Interviewer: The target is a CBS domain-containing protein from Saprospira, possibly just one domain: MSNLSDFMNRPVSDIMTTKIKALIPTDSLEKVKELFENSNIHHIPVVRYKELVGIISHSDFEKAIHGARLHGEAQAEADNKALLAKYTVADLMTTKVVHIAPDAKIGVAAELLLINYFHALPIVSEEGDLVGIVSSHDVLKAVYKKAYPSEDI

The starting design is a 69-residue minibinder: SPPRELFRETIRGETTTIILHDGAKLTLRDSEGKYIFAIPFDINDPEDIKIAEELIKLHRRLAERYGVQ

Predicted starting complex, target first:
Amino acid sequence: MSNLSDFMNRPVSDIMTTKIKALIPTDSLEKVKELFENSNIHHIPVVRYKELVGIISHSDFEKAIHGARLHGEAQAEADNKALLAKYTVADLMTTKVVHIAPDAKIGVAAELLLINYFHALPIVSEEGDLVGIVSSHDVLKAVYKKAYPSEDI
Amino acid sequence: SPPRELFRETIRGETTTIILHDGAKLTLRDSEGKYIFAIPFDINDPEDIKIAEELIKLHRRLAERYGVQ
């Protein structure tokens, strides 16, 4: 337990993901679809230059295209193509995004993730720049590595 | 509008503040003024108030449990 407390006091930047797949507000929803299909991610941050301006969840994206399936697969596919071409990331993104500093503690990140329904937390510098993202999976993986430091995961 | 301090407390010798920025964002800051986390915030939105209250309770719990921010 004392070793876990020491871990929770380390900066969240120790465990964050820094190779971030991000969108810009003017990106089409076609690009959103591509990113979700080509990776096993659940949230994609939206940036303007380096500044965090929003986030898109996989579930919100799926809800946005859900209505197109009312008339069968062929009609749903045509409706989805039109929707994906017509709307942008700015039309779909959530702009109310809780975020934390890179030197904030892992314990802070963990408790925010327990409250935050998105299961991912952008890491943002004092200047507003997106520098990382941490998921509940990142925290779990880091705890597992702390318990089993010789394991490669 | 200028940043406005909304709340200040000291737990186990560490002071934290909550600052409202331009009516649209709250930050929690440590005793050195360094931000810990930020919440988008509209004071006229009851859901934002509820979220902020939950996050203040979280901060208090973390400060008591871990001793530093």

Where do they meet?

Designer: The binder's fourth strand pairs with the target's backbone at H99 and A101, while its helix lies against target V108, E111 and L112. All structures and binding outcomes here are predictions from modeled complexes, not measurements. Each variant is compared with the incumbent, the best design so far.

Interviewer: Binder loop residue Y35 rests on target H99, I100, A101, V124 and E126, hydrogen-bonding to the backbone there. What does Y35I do?

Designer: Predicted binding is far weaker, and no reliable pose emerges. Isoleucine lacks the ring and hydroxyl that probably anchor this loop.

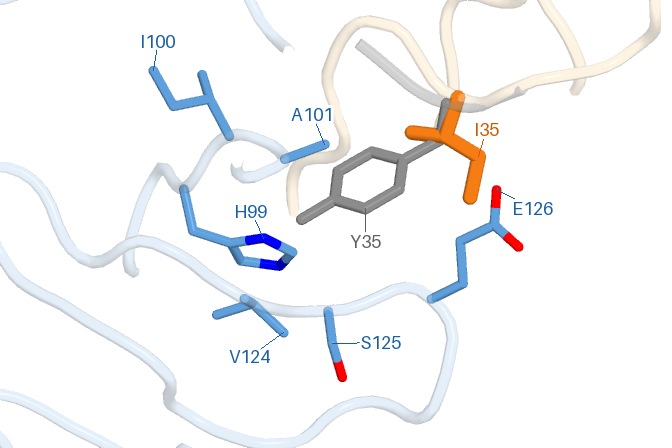
Y35I near target H99, I100, A101 and V124–E126, with the old side chain gray, the new orange and target residues blue. Throughout, dashed lines are the polar contacts of just the one model drawn; the text follows the consensus of the predictions, so the two can differ.

Interviewer: What about P3A with I39F? Binder P3 has no lasting contact, and strand residue I39 grazes target V98.

Designer: The pair comes out ahead in the prediction and becomes the incumbent. F39 settles against target K96 and V98, and binder I51 gains target Y117. The ring plausibly fills space better, though P3A may contribute.

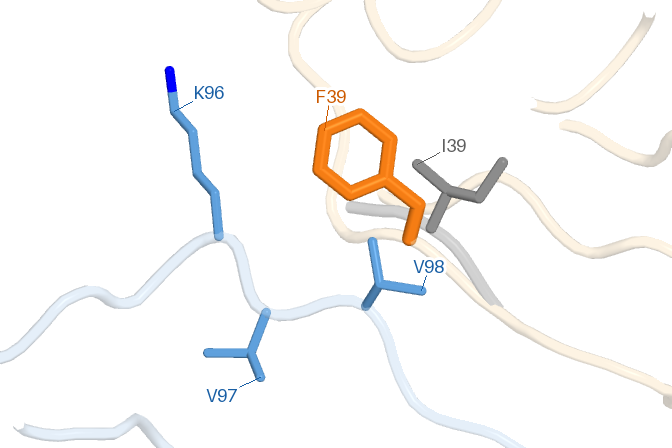
I39F beside target K96, V97 and V98.

Interviewer: And A38G with D48E? Binder A38 pairs with target H99, and helix residue D48 forms a salt bridge with target K96.

Designer: Predicted affinity falls sharply, leaving no trustworthy pose. Glycine may loosen the strand, or the longer glutamate may fit poorly.

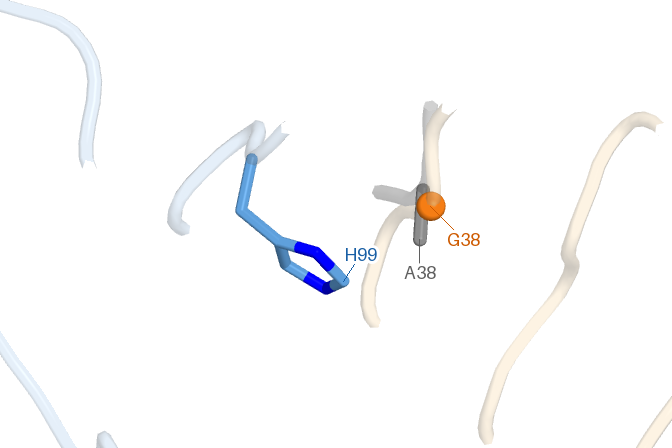
A38G beside target H99.

Interviewer: I43A changes a binder loop residue with no regular target contact. What happens?

Designer: Predicted binding is much stronger, so this is the new incumbent. A43 makes no steady contact either. Binder Y66 leaves target M8 and gains a backbone hydrogen bond to target K105, but that hardly explains so large an effect.

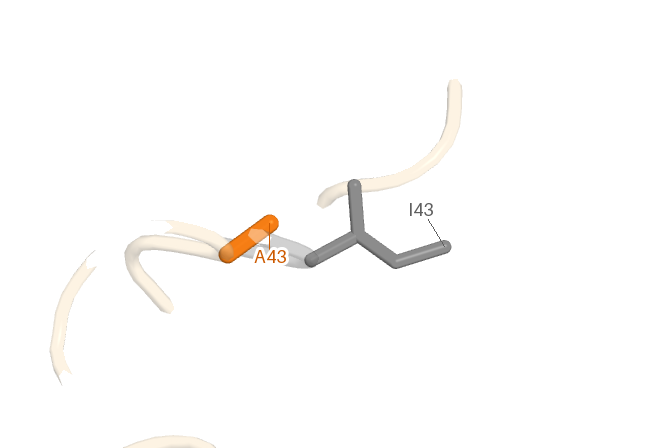
I43A, with no target residue close enough to draw.

Interviewer: Binder P40, in the pairing strand, leans on target H99. How does P40S fare?

Designer: It comes out behind in the prediction. Serine has the backbone NH that proline lacks, and it hydrogen-bonds to target V97's backbone, so the visible gain leaves the loss unexplained.

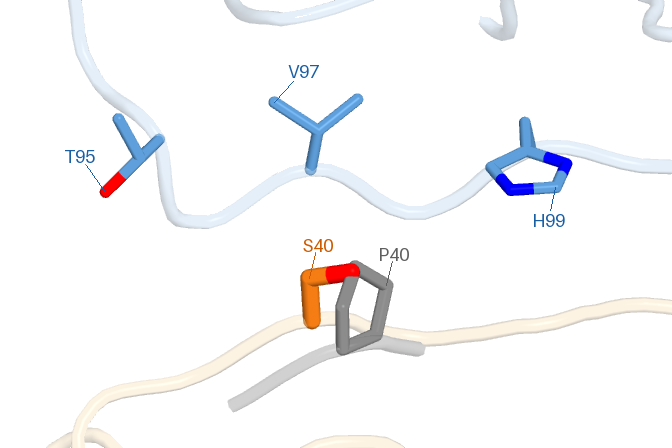
P40S near target T95, V97 and H99.

Interviewer: Take K34L, F37Y and R61Q. Binder K34 and R61 form salt bridges with target D103 and E111, while F37 sits on target I100 and L112.

Designer: Together they are computed to be very unfavorable. Y37 keeps those neighbors and adds V108, but both bridges vanish, along with binder R29's bridge to target E126 and some of Y35's hydrogen bonds. Lost charge pairing is a likely contributor.

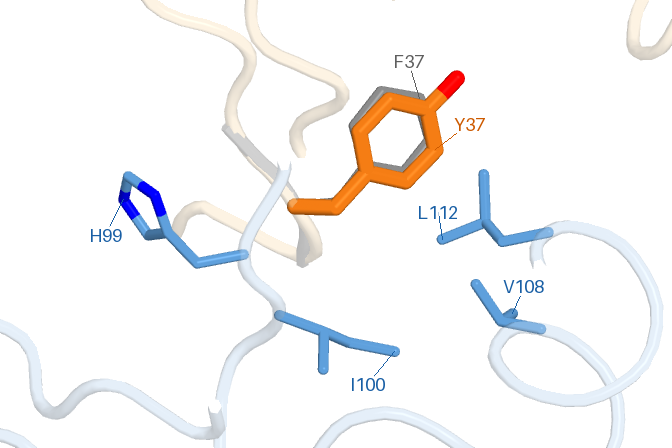
F37Y among target H99, I100, V108 and L112.

Interviewer: What of I11S, at a first-strand binder position with no stable target contact?

Designer: Predicted affinity falls. S11 also stays off the target, yet binder L55 loses target F118 and Y66 loses its K105 bond. Perhaps isoleucine supports the binder's fold.

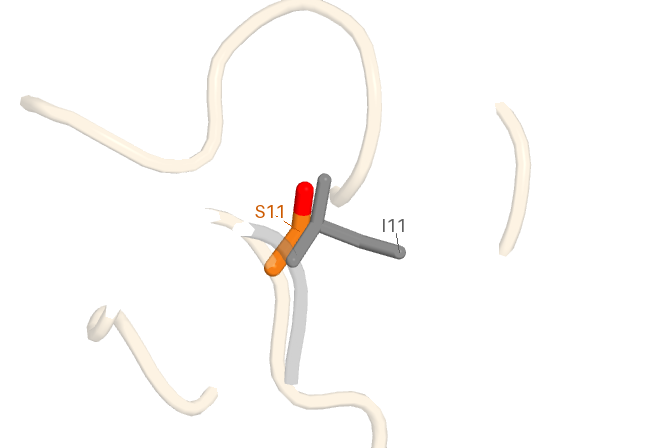
I11S, with no target residue within drawing range.

Interviewer: How about K34I with F41K? Binder K34 pairs with target D103, and strand residue F41 brushes target K96.

Designer: This variant lands far behind in the prediction, without a dependable pose. It removes a charge partner and puts lysine near lysine; either could hurt.

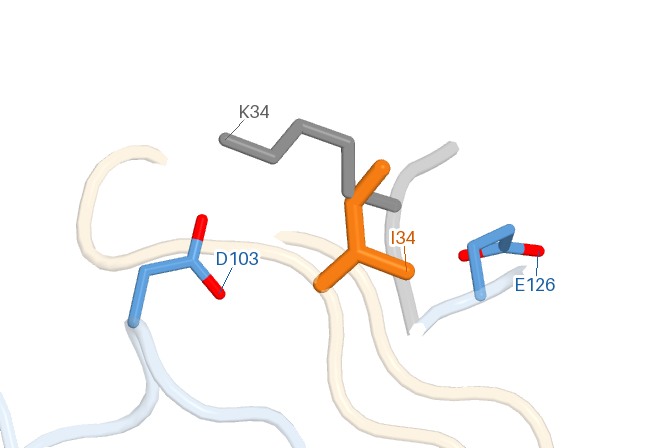
K34I near target D103 and E126, laid onto the earlier design's pose.

Interviewer: Binder helix residue L55 touches target F118. What follows from L55M?

Designer: Predicted binding is much weaker. M55 only skims target L112, and binder I51 loses target Y117. Leucine's branched shape seems to suit this hydrophobic patch better than a flexible chain.

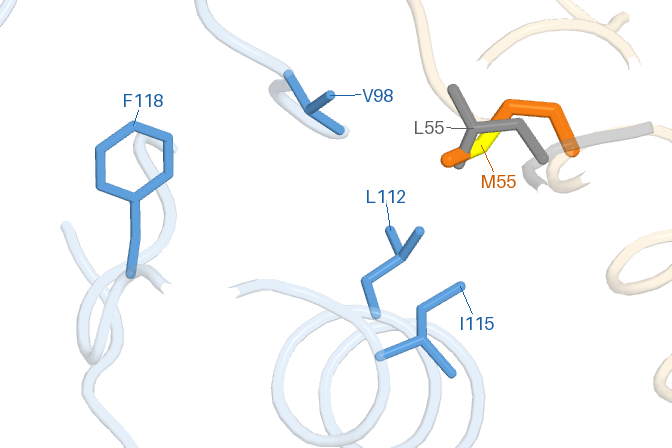
L55M among target V98, L112, I115 and F118.

Interviewer: And D42H, where the binder's loop aspartate just reaches target K96?

Designer: The swap is computed to be strongly unfavorable. H42 is equally peripheral, while binder P40 shifts from target H99 to K96 and V97. The negative charge may help near K96 or shape the loop.

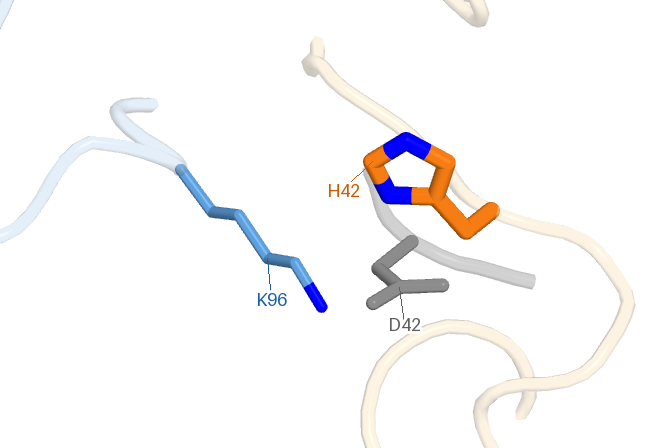
D42H near target K96.

Interviewer: Now P40S comes with T16A and K50E. Binder P40 rests on target H99; T16, in a strand, and K50, in the helix, have no steady contacts.

Designer: Predicted affinity rises, and all three swaps carry forward. S40 again bonds to target V97, Y35 gains a hydrogen bond to target H99, and F37 reaches target V108. Since P40S alone loses, one or both companions make the difference, though neither gains a contact to explain it.

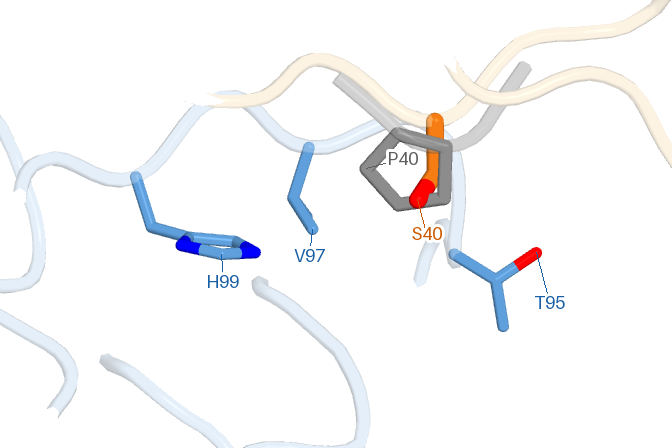
P40S near target T95, V97 and H99.

Interviewer: What about K34Y, S40T and R61N? Those binder residues meet target D103, V97 and E111, respectively.

Designer: The prediction puts them far behind. T40 preserves the backbone bond, but both salt bridges disappear, again suggesting that this acidic surface favors positive partners.

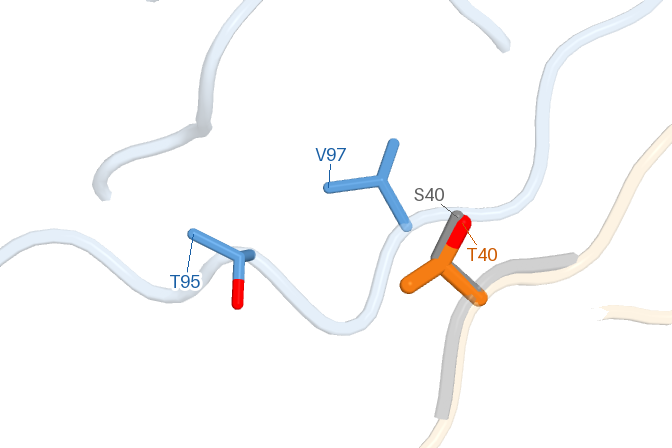
S40T beside target T95 and V97.

Interviewer: Consider K34H with L58H. Binder K34 bridges to target D103, and helix residue L58 lies on target E111 and L112.

Designer: Predicted binding weakens greatly. H34 loses the bridge. H58 hydrogen-bonds to E111 and touches target I115 but leaves L112, so the new bond apparently cannot offset the losses.

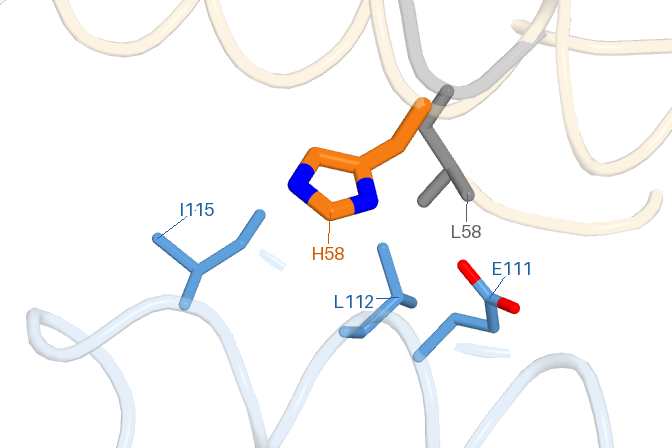
L58H near target E111, L112 and I115.

Interviewer: And A38M with S40W, where the binder strand pairs with target H99 and V97?

Designer: Predicted affinity drops steeply. Both backbone bonds survive, but Y35 loses its hydrogen bonds to target I100 and A101 and its contact with V124. Added bulk may displace that anchor.

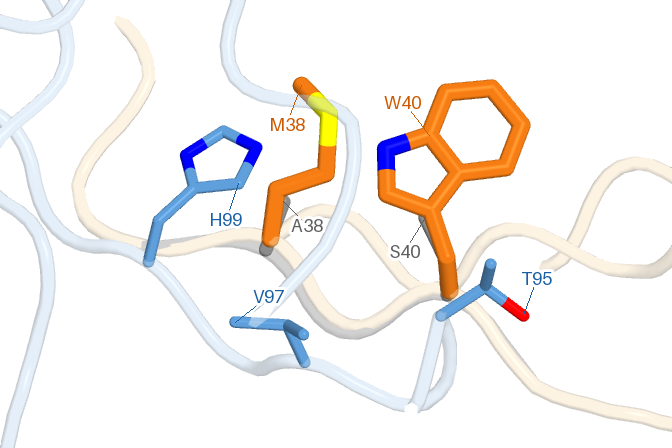
A38M and S40W along target T95, V97 and H99.

Interviewer: Binder helix residue L62 covers target V108. What does L62D do?

Designer: It is computed to be unfavorable. D62 sits close to target E111, probably trading a hydrophobic contact for repulsion.

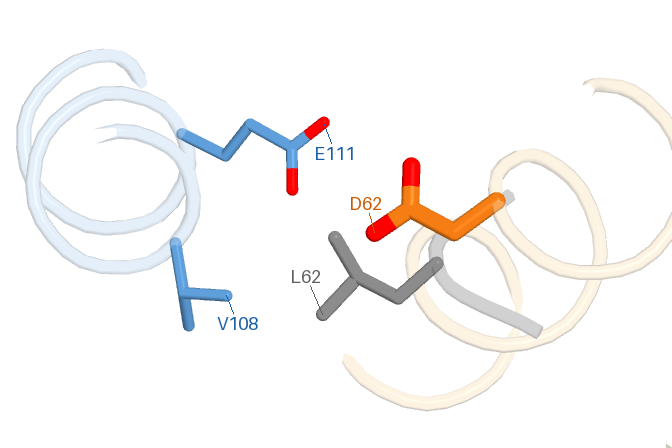
L62D near target V108 and E111.

Interviewer: How do K34R and L58D fare, given K34's bridge to target D103 and L58's contact with target E111 and L112?

Designer: They come out far behind in the prediction. R34 keeps the bridge, whereas D58 has no lasting contact. That suggests aspartate is the problem, being ill suited to both an acidic and a hydrophobic neighbor.

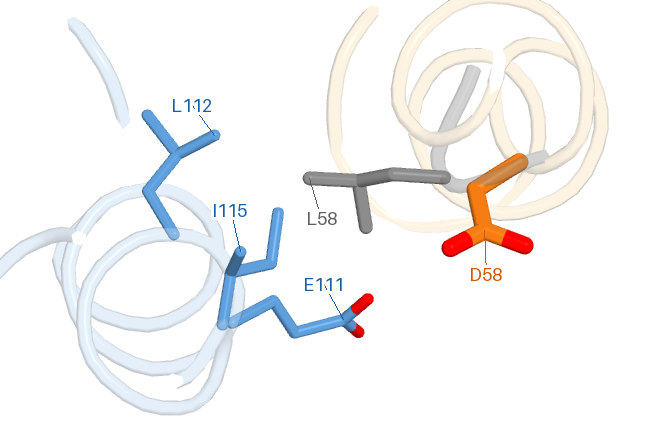
L58D near target E111, L112 and I115.

Interviewer: Then F39Y with S40M? Binder F39 nestles against target V97, V98 and F118, and S40 bonds to V97.

Designer: Predicted binding is essentially unchanged, and the incumbent stays. Those contacts all persist, plausibly because the ring remains and position 40 binds through its backbone.

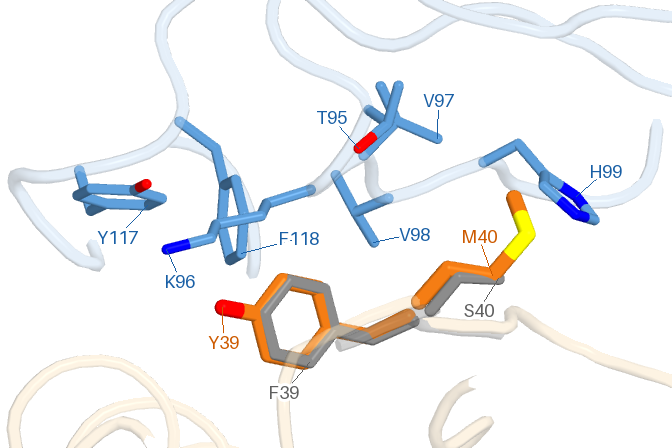
F39Y and S40M beside target T95–H99, Y117 and F118.

Interviewer: What if L55A replaces the binder leucine against target F118?

Designer: Predicted affinity falls. A55 merely grazes target I115, and F39 loses target V97. Alanine is probably too short; with the methionine result, this suggests both size and shape matter.

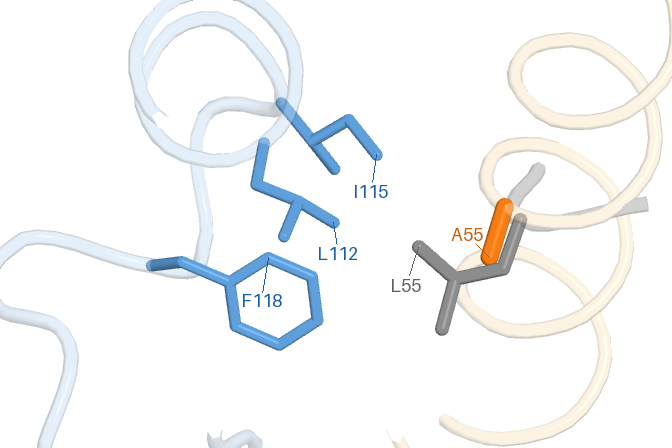
L55A near target L112, I115 and F118.

Interviewer: And F37L with D48L? Binder F37 contacts target I100, V108 and L112, while D48 bridges to target K96.

Designer: The pair is computed to be highly unfavorable. L37 retains only I100, the bridge disappears, and L55 loses target F118. Lost packing and lost charge could both matter.

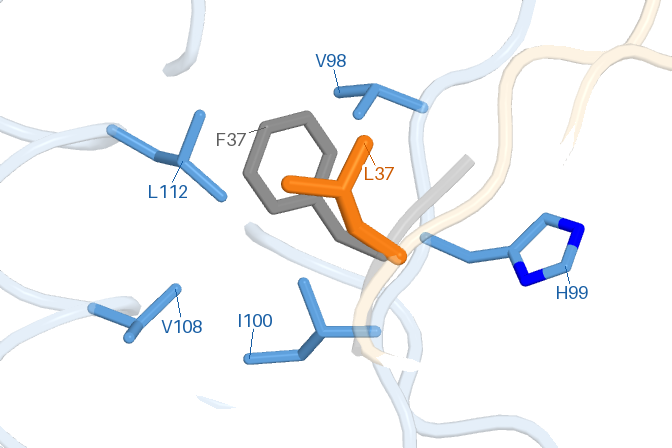
F37L among target V98, H99, I100, V108 and L112.

Interviewer: Which design is best overall?

Designer: The one carrying P3A, T16A, I39F, P40S, I43A and K50E. Its modeled interface is confident, and predicted binding is far stronger than at the start.

Its sequence is: SPARELFRETIRGETATIILHDGAKLTLRDSEGKYIFAFSFDANDPEDIEIAEELIKLHRRLAERYGVQ

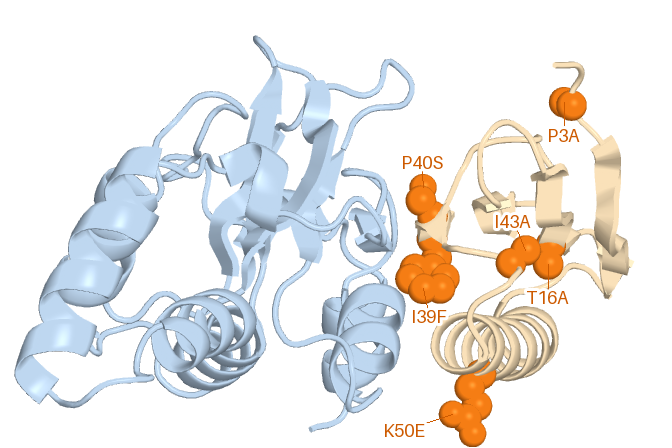
The final complex, with the target pale blue, the binder pale orange and changed side chains as orange spheres.

Interviewer: What does this target want from a binder?

Designer: The predictions favor a strand paired with target V97, H99 and A101, anchored by binder Y35. They favor aromatic rings at binder 37 and 39, and leucines at 55, 58 and 62, covering the hydrophobic surface around target V98, I100, V108, L112 and F118. Around that, binder K34 and R61 offer positive charge to target D103 and E111, while D42 and D48 offer negative charge near target K96. The evidence is firmest for Y35, L55, L62 and D42, each changed alone.

Away from the interface, the predictions prefer I11 and A43. They disfavor replacing Y35 with isoleucine, shrinking or reshaping L55, putting acids near target E111 and, more tentatively, removing salt bridges or changing A38.